Researcher: The surface this binder covers, on a bacterial NmrA-like domain-containing protein, takes in the target's first two strands, nearby loops and parts of several helices.

The target sequence is: MDIDIVTGDLVTSSIDELASLFAQYDTVIGCAGYAAGIDTPMKLAKAALQSGIPRYFPWQFGVDFEAIGRGGPQDIFDAQLDVRELLRSQSKTDWVIISTGMFMSYLFEPEFGVVDLEKNAVNALGSFDTAVTLTTPEDIGVLTAEIVFYEPTISNEIVFLAGDTVTYGELADKLEAGLNRPFSRSVWTVPVLMEELANDPQNMMRKYRAAFGIGRGMAWDKAGTFNAREGIKVTDVSDWINANLSGK

The starting minibinder is: MSFRIIIFKNDDDDDDDDDFDEDELKKALKKAKKRAKDNKEGLALALPIALALAEYFDVIILLKNKKR

Predicted complex (target, then binder):
Amino acid sequence: MDIDIVTGDLVTSSIDELASLFAQYDTVIGCAGYAAGIDTPMKLAKAALQSGIPRYFPWQFGVDFEAIGRGGPQDIFDAQLDVRELLRSQSKTDWVIISTGMFMSYLFEPEFGVVDLEKNAVNALGSFDTAVTLTTPEDIGVLTAEIVFYEPTISNEIVFLAGDTVTYGELADKLEAGLNRPFSRSVWTVPVLMEELANDPQNMMRKYRAAFGIGRGMAWDKAGTFNAREGIKVTDVSDWINANLSGK
Amino acid sequence: MSFRIIIFKNDDDDDDDDDFDEDELKKALKKAKKRAKDNKEGLALALPIALALAEYFDVIILLKNKKR
Repeated sequence: MDIDIVTGDLVTSSIDELASLFAQYDTVIGCAGYAAGIDTPMKLAKAALQSGIPRYFPWQFGVDFEAIGRGGPQDIFDAQLDVRELLRSQSKTDWVIISTGMFMSYLFEPEFGVVDLEKNAVNALGSFDTAVTLTTPEDIGVLTAEIVFYEPTISNEIVFLAGDTVTYGELADKLEAGLNRPFSRSVWTVPVLMEELANDPQNMMRKYRAAFGIGRGMAWDKAGTFNAREGIKVTDVSDWINANLSGK
Repeated sequence: MSFRIIIFKNDDDDDDDDDFDEDELKKALKKAKKRAKDNKEGLALALPIALALAEYFDVIILLKNKKR
């Protein structure tokens, strides 16, 4: 197996230069969010299209942006739809979009605020019946590899994955069972989340909380996913809690 | 060459964690390279690493199909 790992300079690389590089390959997968600037996903998509490469996987790996629609509280989702619009505007380069839900570890980040392990608290976004689909990065890796090498070739399609789909009430139940201790349960209602965002409108975390609290596009049925149809085992929330939070 | 991973260093937040995270990223990807037997396994191992650090590094994975 020959994997070549190199360093590049995305800020100084032109679209022409990136396109010339991409043209040497058959598939490009963008894992390039906004680290080098707010225009990076669009720059890479433009380079992919200019290169004439047969197949491009854009940096998406997220929620169901088309179900969410434009103009919601998280404006990054509009940027993801802009990339989809560009890719759909042409037919020379096939695209494949991987929809993963939230990365499972992100739900448990203290800064996100839904799970507070110091206070043993769950703060539901929207309601206890509001749901979220979650997939681990490890499963995203395995499933994306299955999709890239799948026969017959998958093209011009949004492929949905799910490690688990849970309501915030179910999340609290799973934490209590997995950690064998009680958790307090509160609801951050949509009006509260929107008020918090209005008080700090550029706060990325408040944008995410508001969007997930609204709930549209944040969850889908596991039964229809690529991993379910293919019978590929995935890590669910209970598995993740036991592997990562046990003994805390 | 059938599999390339390009790491783009974000510029000029000279905060210490960015430089350290790049070396950690490179180490993790090199370990995936040693373990992988083919491009499919290589992608399955490398992509989670890139996704975990996507807020700090832009990563591009490039694949070339082997001609039959």

Modeller: Two binder strands pair with those target strands, and the binder's second helix lies across a largely nonpolar patch. All structures and outcomes here are computed predictions, with nothing measured in an assay.

Researcher: In that helix, P48 rests against target P137, E138 and G141. Where does P48T stand against the starting design?

Modeller: Ahead in predicted binding, so this mutant becomes the incumbent. Threonine touches only target E138, while binder L43 gains target F149. Removing a mid-helix proline restores a backbone NH, which may let the helix settle better.

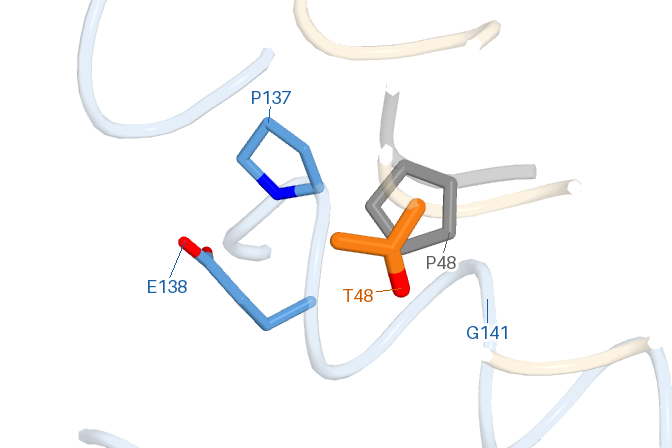
P48T beside target P137, E138 and G141, with the old side chain gray, the new one orange and target residues blue. Dashes in these pictures mark polar contacts in a single prediction; some don't hold up in repeat predictions, and the text doesn't count them.

Researcher: N39, early in the same helix, contacts target F149. Is N39D positive, negative or null for affinity?

Modeller: Null, by the prediction. The similarly sized aspartate keeps that contact, and its charge seems tolerated.

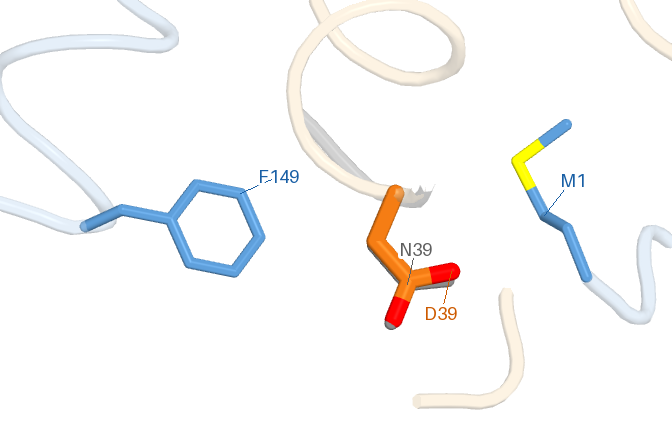
N39D with target M1 and F149.

Researcher: On the binder's first strand, R4 forms a salt bridge with target D4, hydrogen-bonds to target Y25, and lies against that ring and target V6. Should I expect R4K to boost binding?

Modeller: No, expect no change. Lysine keeps the packing but loses both polar links, suggesting they add little.

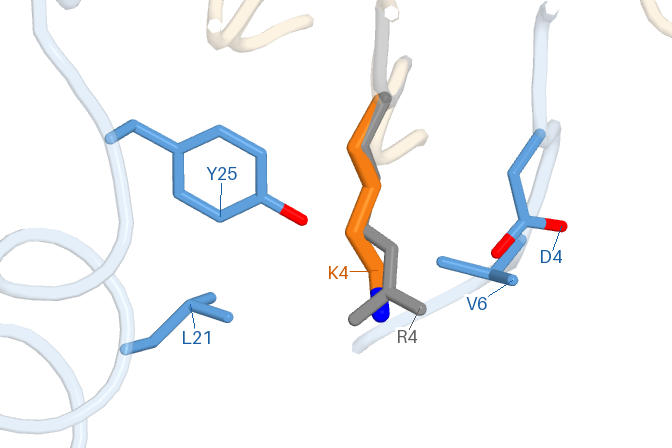
R4K with target D4, V6, L21 and Y25.

Researcher: S2, at the start of that strand, touches target D2. Would S2A bind any differently?

Modeller: Essentially no differently in the model. Alanine only grazes target D2, so that contact looks dispensable.

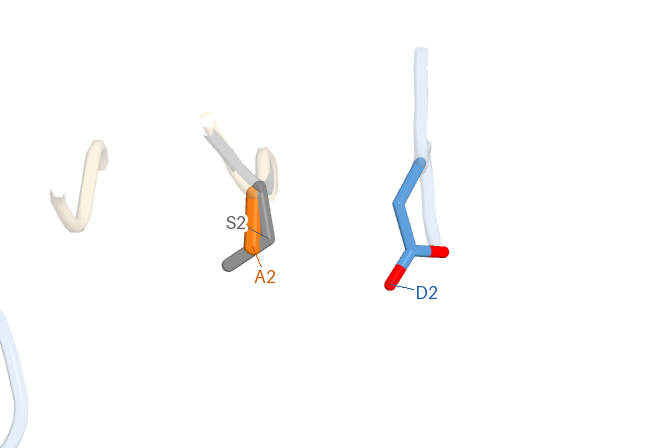
S2A with target D2.

Researcher: K66, in the binder's tail, just brushes target D2. Where does K66D stand?

Modeller: Level with the incumbent in predicted binding. Aspartate finds no lasting partner, and the charge reversal is probably too peripheral to matter.

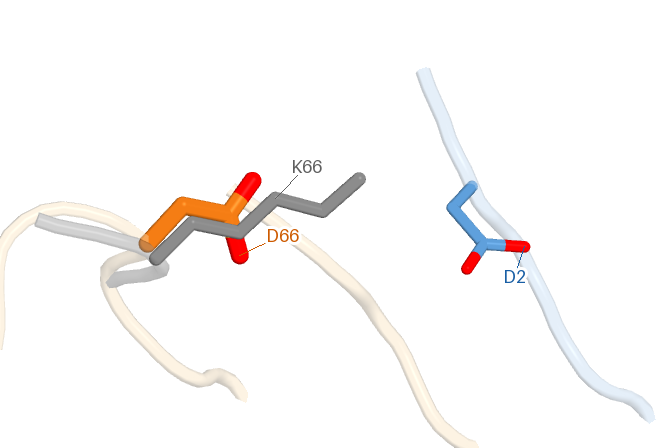
K66D with target D2.

Researcher: L62, on the binder's second strand, nestles against target F22, Y25 and V28. How would you rate L62M?

Modeller: Most likely null for predicted affinity. Methionine, also flexible and nonpolar, keeps those partners and reaches target L21, to no evident benefit.

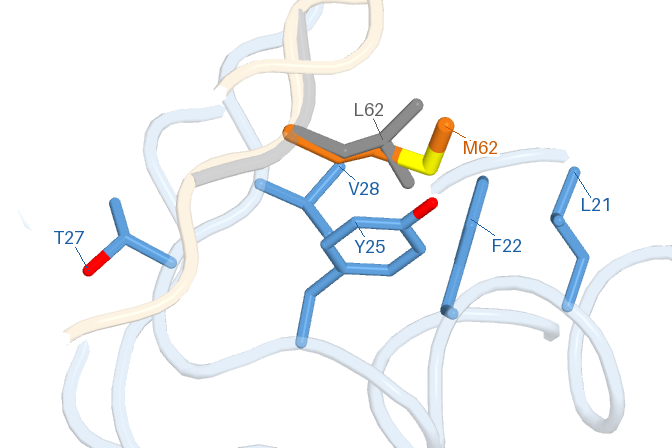
L62M with target L21, F22, Y25, T27 and V28.

Researcher: Next door, I61 makes a backbone hydrogen bond with target I29. Should I expect a boost from I61W?

Modeller: No, expect a steep decline. The bond survives and tryptophan presses on target I29, but binder L47 loses target G141 and binder D58 loses its bond to the backbone of target A35. The bulky ring may disturb how the helix and strand sit.

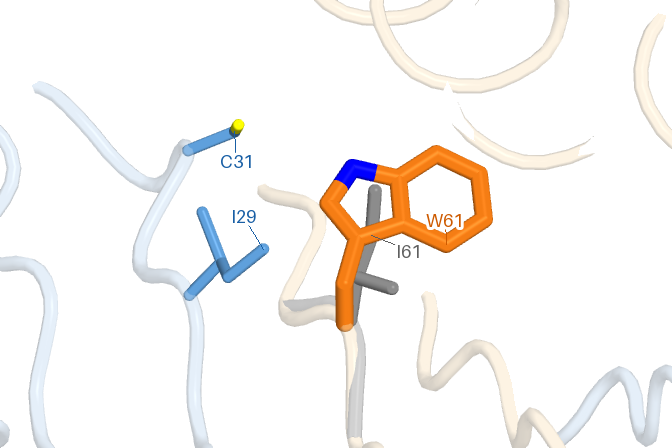
I61W with target I29 and C31.

Researcher: Back to L62 and its contacts with target F22, Y25 and V28. Would L62P bind any differently?

Modeller: Yes, it is predicted to bind more weakly. Of those partners, only target Y25 remains. Proline lacks a backbone NH and fits strands poorly, so it may distort the pairing.

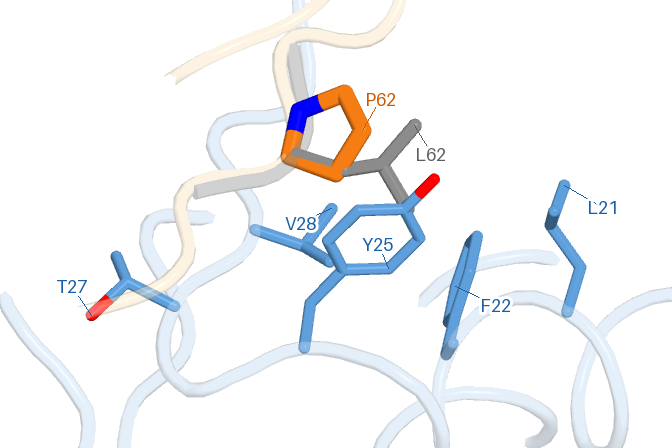
L62P with target L21, F22, Y25, T27 and V28.

Researcher: I7, on the first strand, pairs through its backbone with target V6 and G8. Where does I7N stand?

Modeller: Level, as computed, although the pose shifts. Asparagine merely skims target T7 and G8, while binder S2 and R4 now pair with target I3. The new bonds may compensate for those lost.

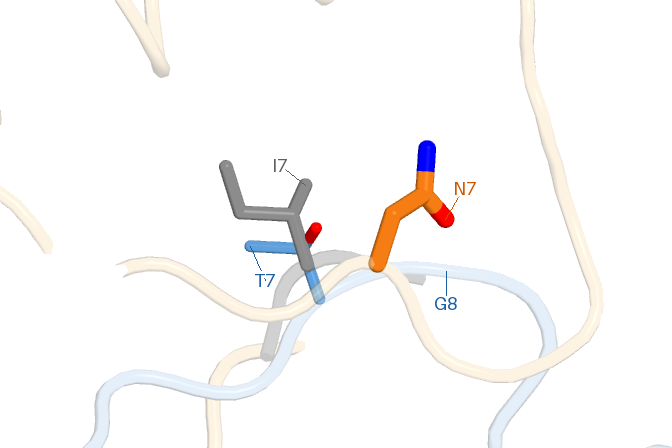
I7N with target T7 and G8, the old binder laid onto the new pose.

Researcher: N65, just past the second strand, hydrogen-bonds through its backbone to target D26. Is N65S positive, negative or null?

Modeller: Null is the prediction. Serine keeps the bond, as one might expect of a main-chain contact.

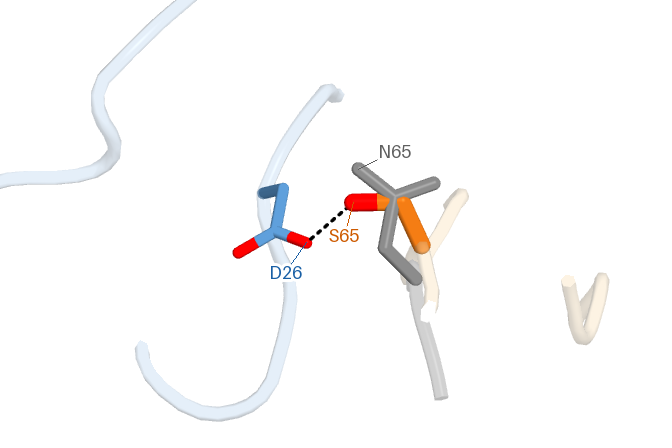
N65S with target D26.

Researcher: A50, in the second helix, sits against target C31. Should A50Q boost binding?

Modeller: No, a large drop is predicted. Glutamine still touches target C31 and adds a hydrogen bond to its backbone, but binder D58 loses its bond to target A35. The site probably has too little room for a long polar side chain.

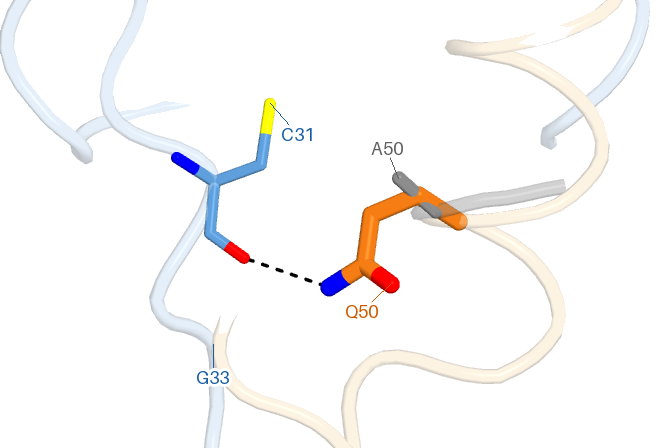
A50Q with target C31 and G33.

Researcher: V59, on the second strand, pairs with the backbone of target C31. Would V59R bind any differently?

Modeller: Yes, far more weakly in the model. The pairing persists, but neighbouring binder D58 loses its bond to the backbone of target A36. The contacts hardly explain so large a fall; a long, charged residue may pack poorly where a compact, strand-favoring one fits.

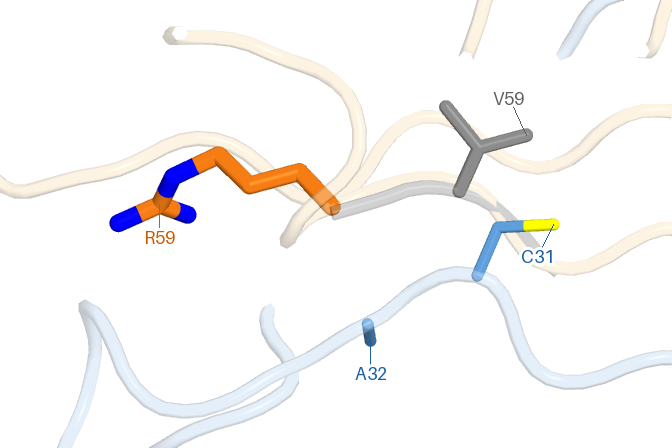
V59R with target C31 and A32.

Researcher: G42, in the second helix, has only a faint contact with target M1. Where does G42F stand?

Modeller: Ahead in predicted binding, and it becomes the incumbent, keeping P48T. The ring lies against target M1 and I3, and binder L63 gains target I29. Phenylalanine likely covers nonpolar surface that glycine cannot reach, and may also steady the helix.

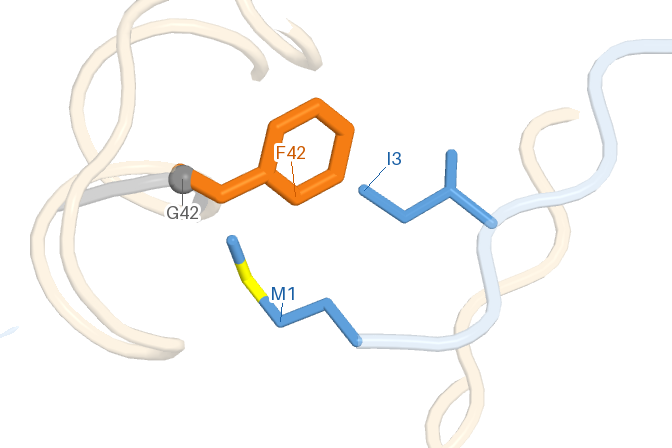
G42F with target M1 and I3.

Researcher: N65 still has its backbone bond to target D26. How would you rate N65G?

Modeller: Null for predicted affinity. Even glycine keeps the bond, so the side chain appears unnecessary.

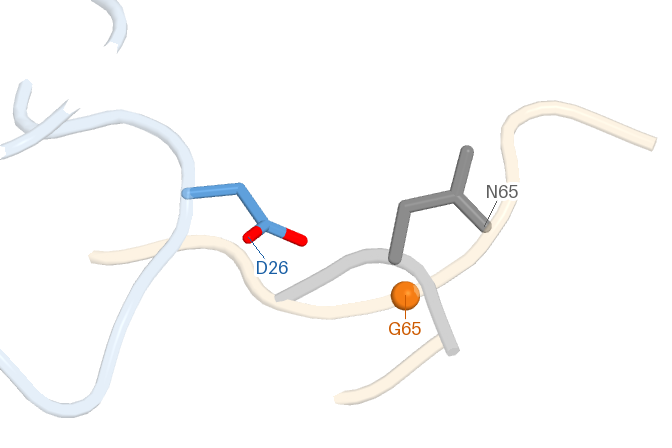
N65G with target D26.

Researcher: S2 now scarcely meets target D2. Should I expect a boost from S2M?

Modeller: No, expect no change. Methionine reaches target D2 and Y25, but these contacts may be too exposed to help.

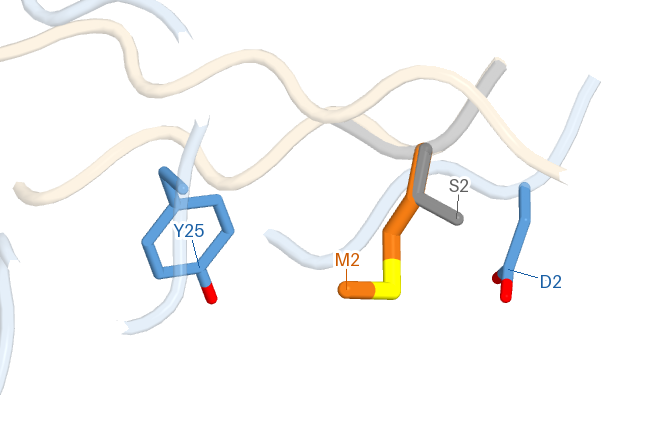
S2M with target D2 and Y25.

Researcher: In this incumbent, N39 leans on target M1. Would N39D make a difference now?

Modeller: Essentially none is predicted. Aspartate only brushes target M1 and F149, which again suggests this position contributes little.

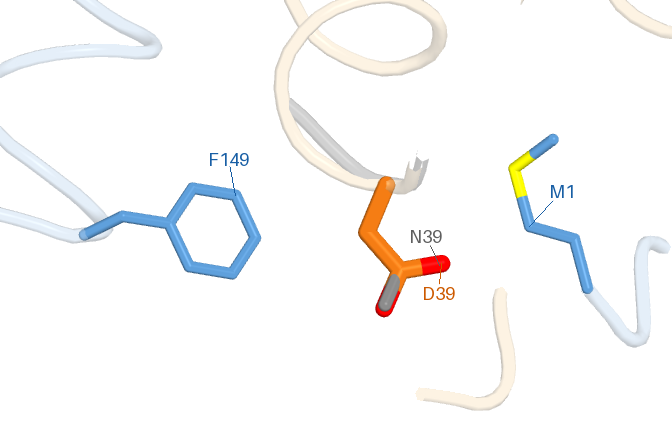
N39D with target M1 and F149.

Researcher: L62 still contacts target F22, Y25 and V28. Where does L62N stand?

Modeller: Level with the incumbent, as modelled. Asparagine keeps only target Y25, just as proline does in the earlier background. That points to proline's backbone, more than the lost packing, as the likely cause of its decline.

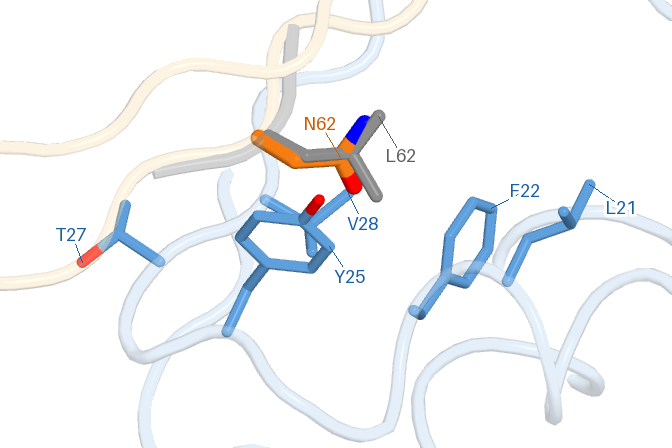
L62N with target L21, F22, Y25, T27 and V28.

Researcher: Which design comes out best overall?

Modeller: P48T/G42F, which is predicted to bind better than the start and has a confidently modelled interface.

Its sequence is: MSFRIIIFKNDDDDDDDDDFDEDELKKALKKAKKRAKDNKEFLALALTIALALAEYFDVIILLKNKKR

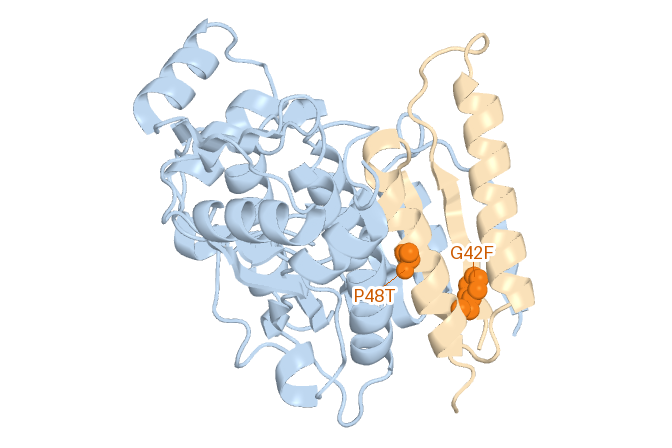
The final complex, with the target pale blue, the binder pale orange and the side chains of P48T/G42F as orange spheres.

Researcher: So what does this target want from a binder?

Modeller: The predictions favor two paired strands with a nonpolar helix face between them. Binder F3, I5 and I7 pair along target D2 to G8, while binder V59, I61 and L63 pair along target D26 to C31. On the helix, binder L43, L47 and L51 cover target residues including V148, T144 and W59, and binder D58 bonds to the target loop around A35. Those four are unedited, so their importance is inferred from contacts.

On the binder, the predictions favor a large nonpolar side chain at 42, threonine over proline at 48, a small residue at 50, and compact branched ones at 59 and 61. Positions 2, 4, 7, 39, 65 and 66 tolerate the edits discussed, and 62 accepts methionine or asparagine. They argue against proline in the second strand and against long or bulky residues at 50, 59 and 61, even when these add a contact.